# Mutating a nanobody against ureidoglycolate lyase

Target, ureidoglycolate lyase: MRTLTLEPLTAEAFAPWGDVVDAPAPGERPQLEASLAAIDGATAPVLAFNNVAPHALPFEATQMERHNRSSQCFIPLDVSRYVLMVALDVGGKPDMTRLRAFVARGDQAVNYHLGAWHHPMRVLDRPGRFAVLMWTTGRKPDDEEWADLTETVLLVG

Starting nanobody, numbered sequentially rather than by an antibody scheme: EVQLVESGGGLVQPGGSLRLSCAASGFTGSHYADAWFRQAPGKEREGVSGINEMKGYIYYADSVKGRFTISSDNAKNTVYLQMNSLRPEDTAVYYCARDRGSYWALVLEEDFDYWGKGTLVTVSS

Computed backbone of the complex, before any changes:
């Protein structure tokens, strides 16, 4: 078992895996058009509204997932804080030597780029609600790849 | 071979409670969405509740919110539906279903690949 300490989420630190959009100031209008992507038959847009039950820290991570044909944008609607765990790719698996974990504020949206290894969303403090935008193929199995981590990772605050 | 087996159905008076169980066997991996559907006589099958424990999603149909609770026990590979404050309208065959895919604890029956044979719940005086 290895321990991974959460870092504050910033766009610079998250850049290898995706984009971070902070709440805009009045008059600002940040856009993610170039980073929203769908390829290889992922033509069906899905806008989903999720309610995610909270987890306490510390918690264990044993698997990660990725979507090779679609970006996946998470937009907090009513979230205290949430946790992202990501890995770079090595040989089609999460690179256990380059794991990062972040704690995000409830006013930060994230967009995972195509193929970014990530742990399922975990929220803290109270249930969290998100809008999620991605594209699917409309076929089964759809664009969701899972990998077991080669050792359990304990995420700590 | 993969299999889903429901149990716990029966006859119960209005206001009573039942707990349904769905035992899964033969499946590999741990990232499934599980759901309960029901079909009353003469009606289309409808989604009741769903759970994706790995992603932390739970769904309830409006008609059962506050009365039914879905849960899972991964060590036993079993999904439960606790049904409280039962009404005659809850009379139906209840089916357990499992989806390897994604979503989102959805309760559209075309999204589920694996189905149990059902267990009858009768709510009647």
């Amino acid at each position: 078992m290895r321990t991974l300490t959460l870092e504050p989420l910033t766009a610079e630190a998250f850049a290898p895996w995706g984009d971070v959009v902070d709440a805009p100031a009045p008059g600002e209008r940040p856009q993610l058009e170039a980073s929203l992507a769908a390829i290889d038959g992922a033509t069906a847009p899905v806008l989903a509204f999720n309610n995610v039950a909270p987890h306490a820290l510390p918690f264990e991570a044993t698997q990660m997932e990725r979507h090779n044909r679609s970006s996946q944008c998470f937009i907090p609607l009513d979230v205290s804080r949430y946790v992202l765990m990501v890995a770079l790719d090595v040989g089609g698996k999460p690179d256990m030597t380059r794991l990062r974990a972040f704690v995000a504020r409830g006013d930060q949206a994230v967009n995972y780029h195509l193929g970014a290894w990530h742990h399922p969303m975990r929220v803290l403090d109270r249930p969290g609600r998100f809008a999620v935008l991605m594209w699917t193929t409309g076929r089964k199995p759809d664009d969701e790849e899972w990998a077991d981590l080669t050792e359990t990772v304990l995420l700590v605050g | 071979e993969v299999q889903l087996v429901e149990s716990g159905g029966g006859l119960v008076q209005p206001g009573g409670s039942l707990r349904l169980s769905c035992a899964a066997s033969g499946f590999t991996g741990s990232h499934y969405a599980d759901a309960w559907f029901r079909q009353a006589p003469g009606k289309e099958r409808e989604g009741v509740s769903g759970i994706n424990e790995m992603k932390g999603y739970i769904y309830y149909a409006d008609s059962v919110k506050g009365r039914f609770t879905i849960s899972s026990d991964n060590a036993k590979n079993t999904v439960y539906l606790q049904m409280n404050s039962l009404r005659p309208e809850d009379t139906a065959v209840y089916y357990c279903a499992r989806d390897r895919g994604s979503y989102w604890a959805l309760v559209l029956e075309e999204d589920f690949d694996y189905w149990g044979k059902g267990t009858l719940v009768t709510v009647s005086s």

All structures and binding changes here were predicted by a computational model, not measured.

## 1. Binder positions 55, 57 and 112

Changing lysine 55 to asparagine, tyrosine 57 to alanine and phenylalanine 112 to isoleucine made predicted binding much weaker than at the start. In CDR2, Lys55 had formed salt bridges with the target's Glu65 and Glu144, while Tyr57 had hydrogen-bonded to target Asn50 and rested against Val52. Phe112 in CDR3 had only grazed the target. The variant could not be placed reliably, perhaps because it lost both a complementary charge and a broad ring.

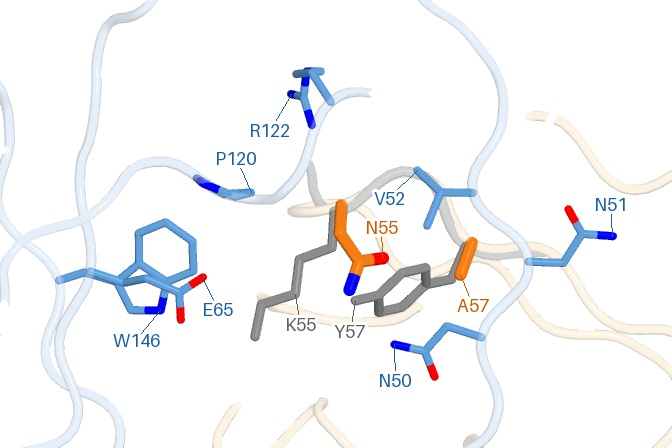
Lysine 55 to asparagine and tyrosine 57 to alanine, overlaid on the earlier pose near target Asn50, Val52 and Glu65, with old side chains gray, new ones orange and target residues blue. Throughout, dashed lines are the polar contacts of just the one model drawn; some don't hold up in repeat predictions, and the text doesn't count them.

## 2. Binder positions 30 and 113

Serine 30 to leucine, with aspartate 113 to tyrosine, weakened predicted binding. Ser30 in CDR1 had hydrogen-bonded to target Gln63, and Asp113 in CDR3 had paired with target Lys140. Leucine has no hydroxyl and tyrosine no negative charge, so either mutation might have been costly. No dependable pose emerged, and the starting design remained the running best.

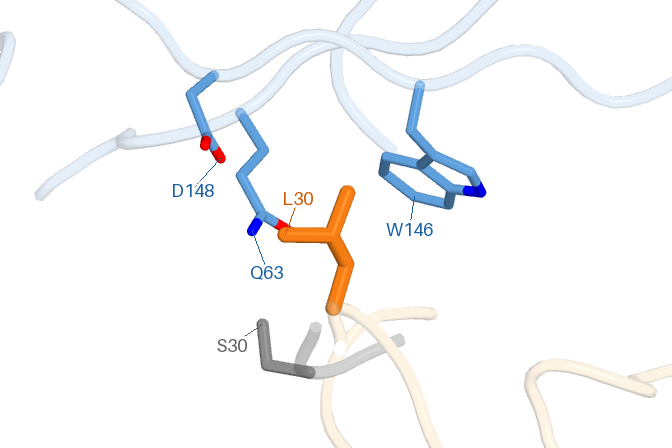
Serine 30 to leucine, near target Gln63 and Trp146.

## 3. Binder positions 54, 57 and 101

This variant combined methionine 54 to serine, tyrosine 57 to isoleucine and glycine 101 to serine, and its predicted binding was stronger. Ser54 kept the backbone hydrogen bond to target Arg122 and the packing on Trp146, but no longer reached Pro120. Ile57 still leaned on target Asn50, without tyrosine's hydrogen bond or its contact with Val52. Ser101 in CDR3 found no consistent partner.

The binder's Ser30 also let go of target Gln63, and its Lys55 of target Pro120. These losses did not explain the gain, but all three mutations entered the running best.

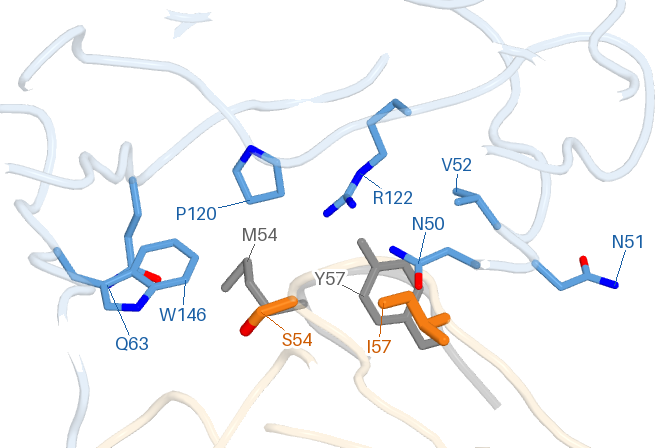
Methionine 54 to serine and tyrosine 57 to isoleucine, with target Asn50, Val52, Pro120, Arg122 and Trp146.

## 4. Binder position 58

Mutating isoleucine 58 to tyrosine strengthened predicted binding. This CDR2 residue already shared a backbone-to-backbone hydrogen bond with target Asn51. Tyrosine preserved it and added packing against Asn51, Val52 and Ala53, where a strand of the target runs into a loop. The flat ring probably covered surface that the shorter isoleucine could not reach. Tyr58 was carried forward.

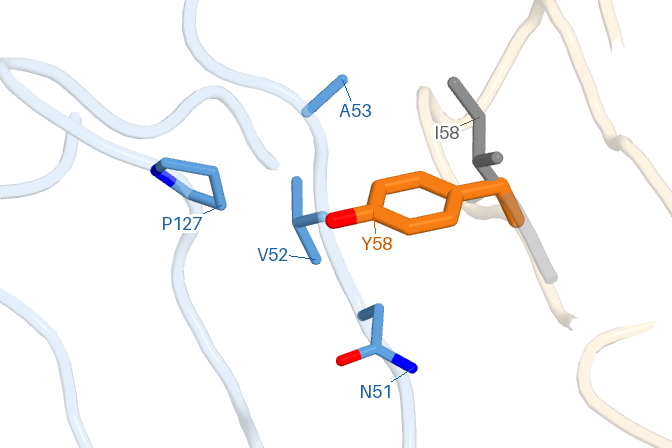
Isoleucine 58 to tyrosine, beside target Asn51, Val52 and Ala53.

## 5. Binder positions 29 and 33

With glycine 29 to phenylalanine and alanine 33 to serine, predicted binding became stronger. Neither CDR1 position touched the target consistently, before or after, so direct contacts offered no explanation. An effect on the loop's shape was one possibility. Both mutations joined the running best.

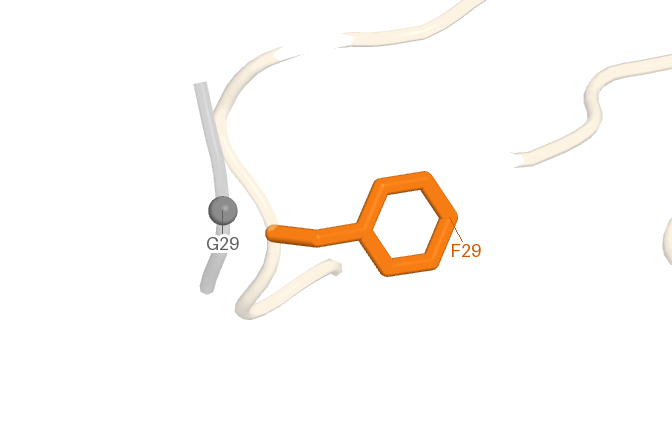
Glycine 29 to phenylalanine, with no target residue near enough to show.

## 6. Binder positions 58, 99 and 111

Tyrosine 58 to leucine, aspartate 99 to glutamine and aspartate 111 to tryptophan gave much weaker predicted binding than the running best. Leu58 only brushed target Asn51, losing the backbone bond and the ring's packing. In CDR3, neutral Gln99 gave up a salt bridge to target Lys140, and Trp111 exchanged a backbone hydrogen bond to that lysine for packing on it and Gly138.

The binder's Glu110 gained a backbone bond to target Lys140, but its Ile57 and Tyr103 lost contact with target Asn50 and Phe74, respectively. The new contacts apparently could not offset losses in both loops, and the variant was dropped.

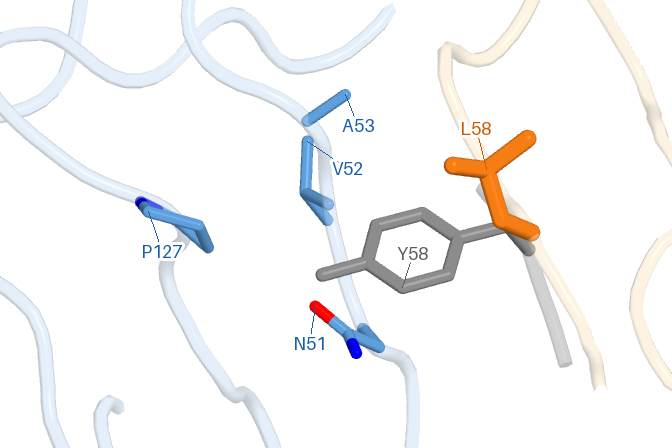
Tyrosine 58 to leucine, next to target Asn51, Val52 and Ala53.

## 7. Binder positions 54, 58 and 103

Predicted binding weakened with serine 54 to aspartate, tyrosine 58 to serine and tyrosine 103 to leucine. Asp54 kept serine's contacts, whereas Ser58 scarcely reached target Asn51. In the running best, Tyr103 of CDR3 made a backbone hydrogen bond to target Asn50 and packed on Phe74 and Val132, hydrophobic strand residues well suited to an aromatic ring. Leu103 held none of these contacts. Although the binder's Ile57 gained packing on target Val52, the variant was not kept.

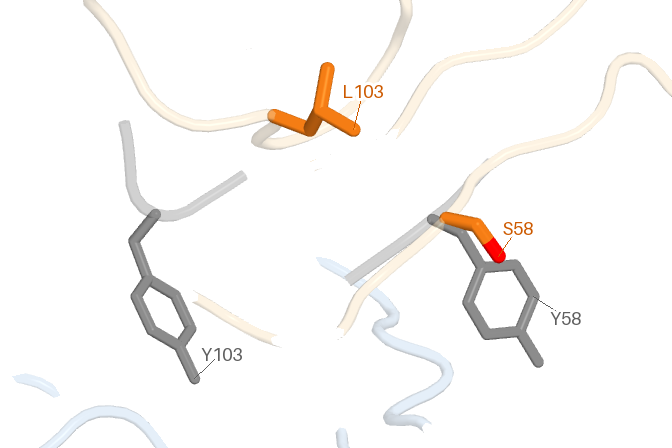
Tyrosine 103 to leucine and tyrosine 58 to serine, with the earlier binder overlaid on the new pose and no target residue within drawing range.

## 8. Binder position 54

Serine 54 to aspartate alone left predicted binding essentially unchanged. The packing on target Trp146 persisted, as did the bond to Arg122, which used the backbone and so plausibly tolerated different side chains. The binder's Tyr103 also picked up contact with target Gln72. This result suggested that the previous variant had suffered from losing one or both tyrosines. Ser54 stayed.

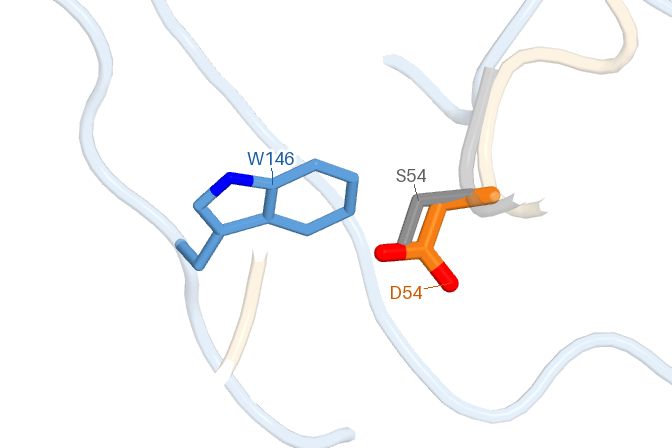
Serine 54 to aspartate, beside target Trp146.

## 9. Binder positions 58, 103 and 113

Combining tyrosine 58 to asparagine, tyrosine 103 to tryptophan and aspartate 113 to tryptophan greatly weakened predicted binding. Asn58 made only glancing contact with target Asn51, and Trp113 lost the salt bridge to target Lys140. Trp103 lay against target Thr136 instead of Phe74 and Val132, hinting that a larger ring was no simple substitute for tyrosine. The binder's Arg100 and Trp104 also came away from target Pro141 and Thr136, respectively. None of the mutations was retained.

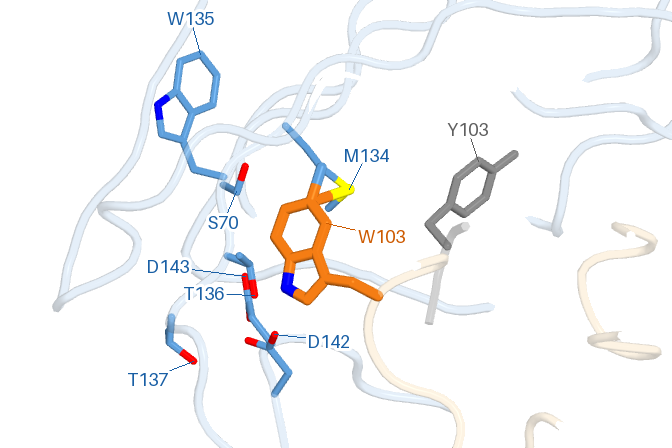
Tyrosine 103 to tryptophan, near target Met134, Trp135, Thr136 and Asp142.

## 10. Binder positions 58 and 100

The variant carrying tyrosine 58 to leucine and arginine 100 to threonine was predicted to bind more weakly. This time Leu58 held the backbone bond to target Asn51, but it still lacked the ring's packing. Threonine in CDR3 was probably too short to rest on target Pro141 as arginine had. Along that loop, Ser101 lost a hydrogen bond to target Glu144 that it had formed in the running best, while Tyr103 and Trp104 left target Phe74 and Thr136. The running best stood.

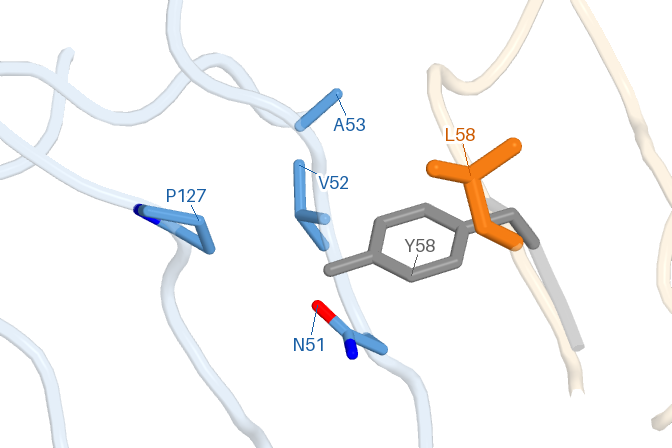
Tyrosine 58 to leucine, with target Asn51, Val52, Ala53 and Pro127.

## 11. Binder positions 53 and 57

Glutamate 53 to aspartate, paired with isoleucine 57 to lysine, led to weaker predicted binding. Locally, little changed: binder residue 53 still skimmed target Arg122, and Lys57 packed on target Asn50 as isoleucine had.

The differences lay elsewhere. The binder's Lys55, Ser102 and Tyr103 gained contacts with target Trp146, Glu144 and Asp142, respectively, while its Arg100, Ser101 and Tyr103 lost those with Pro141, Glu144 and Phe74. This reshuffling gave no clear cause, and the variant was set aside.

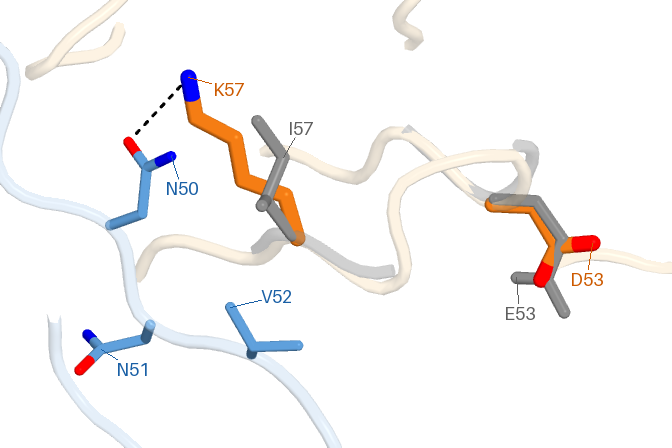
Isoleucine 57 to lysine and glutamate 53 to aspartate, with target Asn50, Asn51 and Val52.

## 12. Binder position 56

After the single mutation of glycine 56 to leucine, predicted binding was far weaker. Gly56 in CDR2 had shared a backbone-to-backbone hydrogen bond with target Ala53, and the variant had no trustworthy pose. Glycine permits close approach and backbone angles that other residues resist, so a side chain here may have crowded the target or distorted the loop. Gly56 was retained.

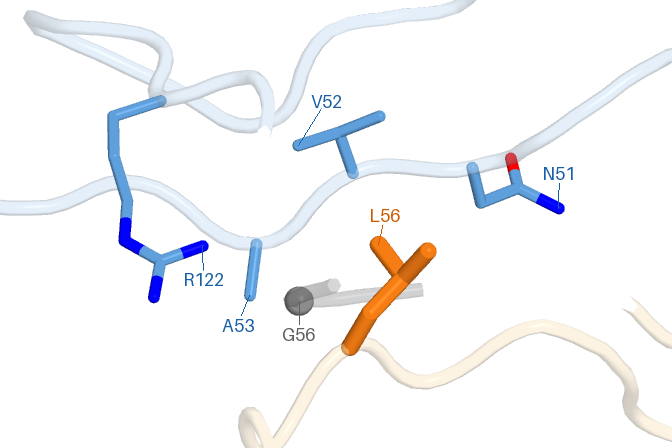
Glycine 56 to leucine, superimposed on the earlier pose near target Asn51, Val52, Ala53 and Arg122.

## 13. Binder position 101

Reverting serine 101 to glycine made no appreciable difference to predicted binding. The hydrogen bond to target Glu144 disappeared, as did the packing of binder Tyr103 on target Phe74 and of binder Trp104 on target Thr136. Those contacts thus seemed dispensable here, a caution against blaming them in earlier variants. The running best kept Ser101.

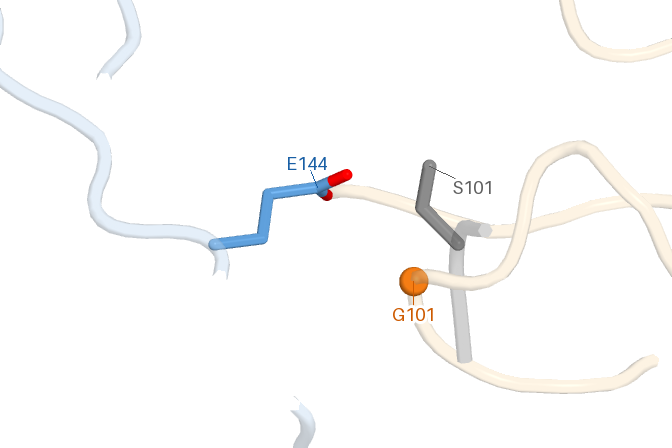
Serine 101 to glycine, beside target Glu144.

## 14. Binder positions 31, 53 and 57

Histidine 31 to tryptophan, glutamate 53 to aspartate and isoleucine 57 to serine sharply weakened predicted binding. His31 in CDR1 had hydrogen-bonded to target Gln63 and packed on Trp146, an arrangement that a bulkier ring might not fit. Serine offered less surface than isoleucine for target Asn50, while Glu53 had hardly touched the target. Without a reliable pose the effects could not be separated, and the variant was discarded.

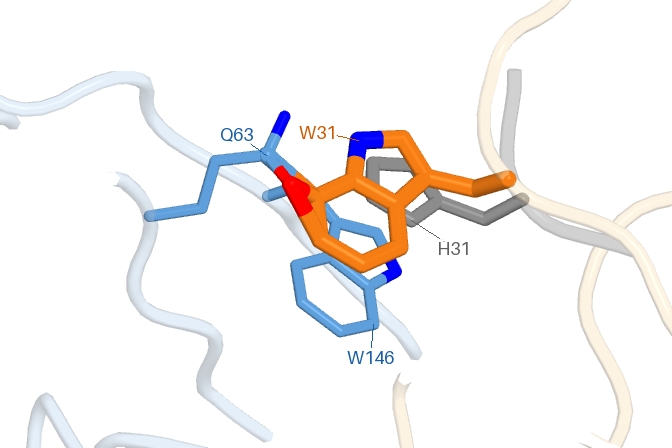
Histidine 31 to tryptophan, by target Gln63 and Trp146.

## 15. Binder positions 58 and 102

Predicted binding was weaker for tyrosine 58 to glutamine together with serine 102 to tyrosine. Gln58 preserved the backbone bond to target Asn51 but not the packing on Asn51, Val52 and Ala53. In CDR3, Ser102 had only grazed target Glu144, whereas Tyr102 packed on target Thr136 and Asp142. Its neighbors Arg100 and Ser101 lost hold of target Pro141 and Glu144. The added ring apparently did not make up for the one removed, and the running best was unchanged.

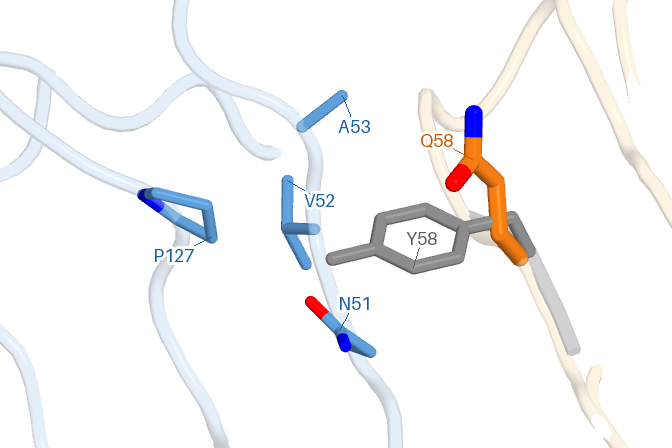
Tyrosine 58 to glutamine, alongside target Asn51, Val52 and Ala53.

## 16. Binder positions 31, 56 and 58

A variant with histidine 31 to tryptophan, glycine 56 to isoleucine and tyrosine 58 to asparagine had much weaker predicted binding. It altered the residues that had contacted target Gln63, Trp146 and the stretch from Asn51 to Ala53, and it could not be positioned with confidence. Given the result with leucine, replacing Gly56 may have been enough by itself. The mutations were not carried forward.

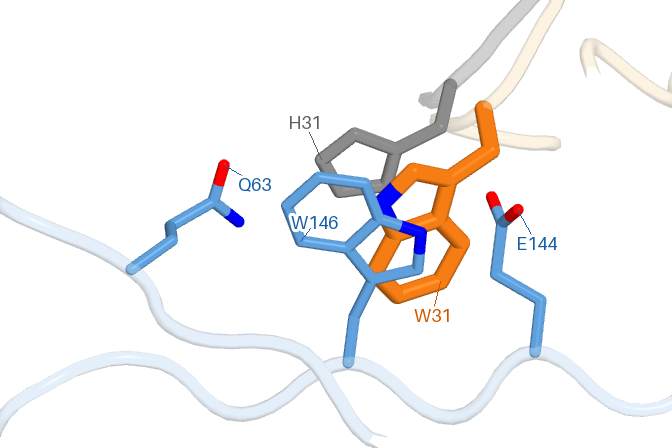
Histidine 31 to tryptophan, overlaid on the earlier pose with target Gln63, Glu144 and Trp146.

## 17. Binder positions 56 and 103

Changing glycine 56 to glutamine and tyrosine 103 to isoleucine also made predicted binding far weaker. No credible pose was found. Polar glutamine fared like the hydrophobic replacements for Gly56, consistent with a need for glycine itself, although removing the ring that had lain on target Phe74 and Val132 could have contributed. The running best stayed in place.

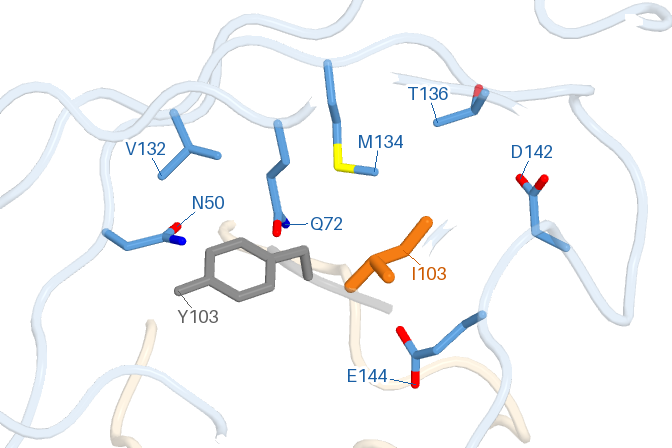
Tyrosine 103 to isoleucine, laid over the earlier pose near target Asn50, Gln72, Val132 and Met134.

## What the predictions favored

The best design overall was variant 5: EVQLVESGGGLVQPGGSLRLSCAASGFTFSHYSDAWFRQAPGKEREGVSGINESKGIYYYADSVKGRFTISSDNAKNTVYLQMNSLRPEDTAVYYCARDRSSYWALVLEEDFDYWGKGTLVTVSS

It carried glycine 29 to phenylalanine, alanine 33 to serine, methionine 54 to serine, tyrosine 57 to isoleucine, isoleucine 58 to tyrosine and glycine 101 to serine. Its predicted binding was much stronger than that of the starting nanobody, with moderate confidence in the modelled interface.

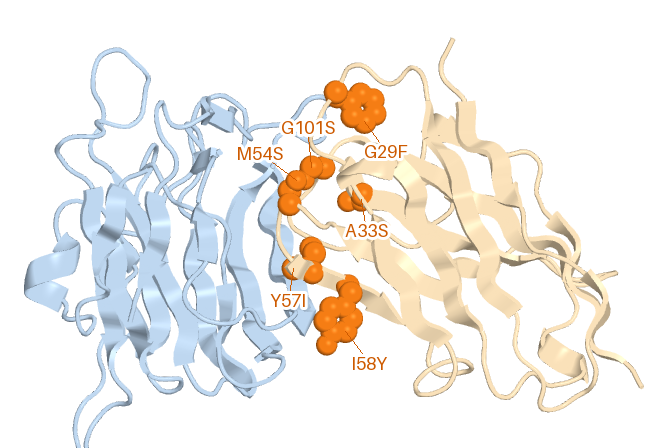
The final complex, with the target pale blue, the binder pale orange and side chains that differ from the start as orange spheres.

The clearest preferences lay in CDR2. The predictions favored glycine at binder position 56 and tyrosine at 58, pairing their backbones with target Ala53 and Asn51 while the ring covered that stretch. Position 54 accepted serine or aspartate, and Ile57 rested on target Asn50.

Other preferences were less certain, because they came from combined mutations or from contacts alone. The binder's positive Lys55 suited target Glu65 and Glu144, and its negative Asp99 and Asp113 suited target Lys140. Binder His31 served target Gln63 and Trp146. Aromatic Tyr103 and Trp104 covered a largely hydrophobic target surface, the former at Phe74 and Val132 and the latter at Val46, Met134 and Thr136.

The predictions argued most firmly against adding a side chain at binder position 56 or removing the ring at 58. They also favored keeping Tyr103, His31 and the charged residues that formed salt bridges, rather than trading them for bulk or nonpolar surface.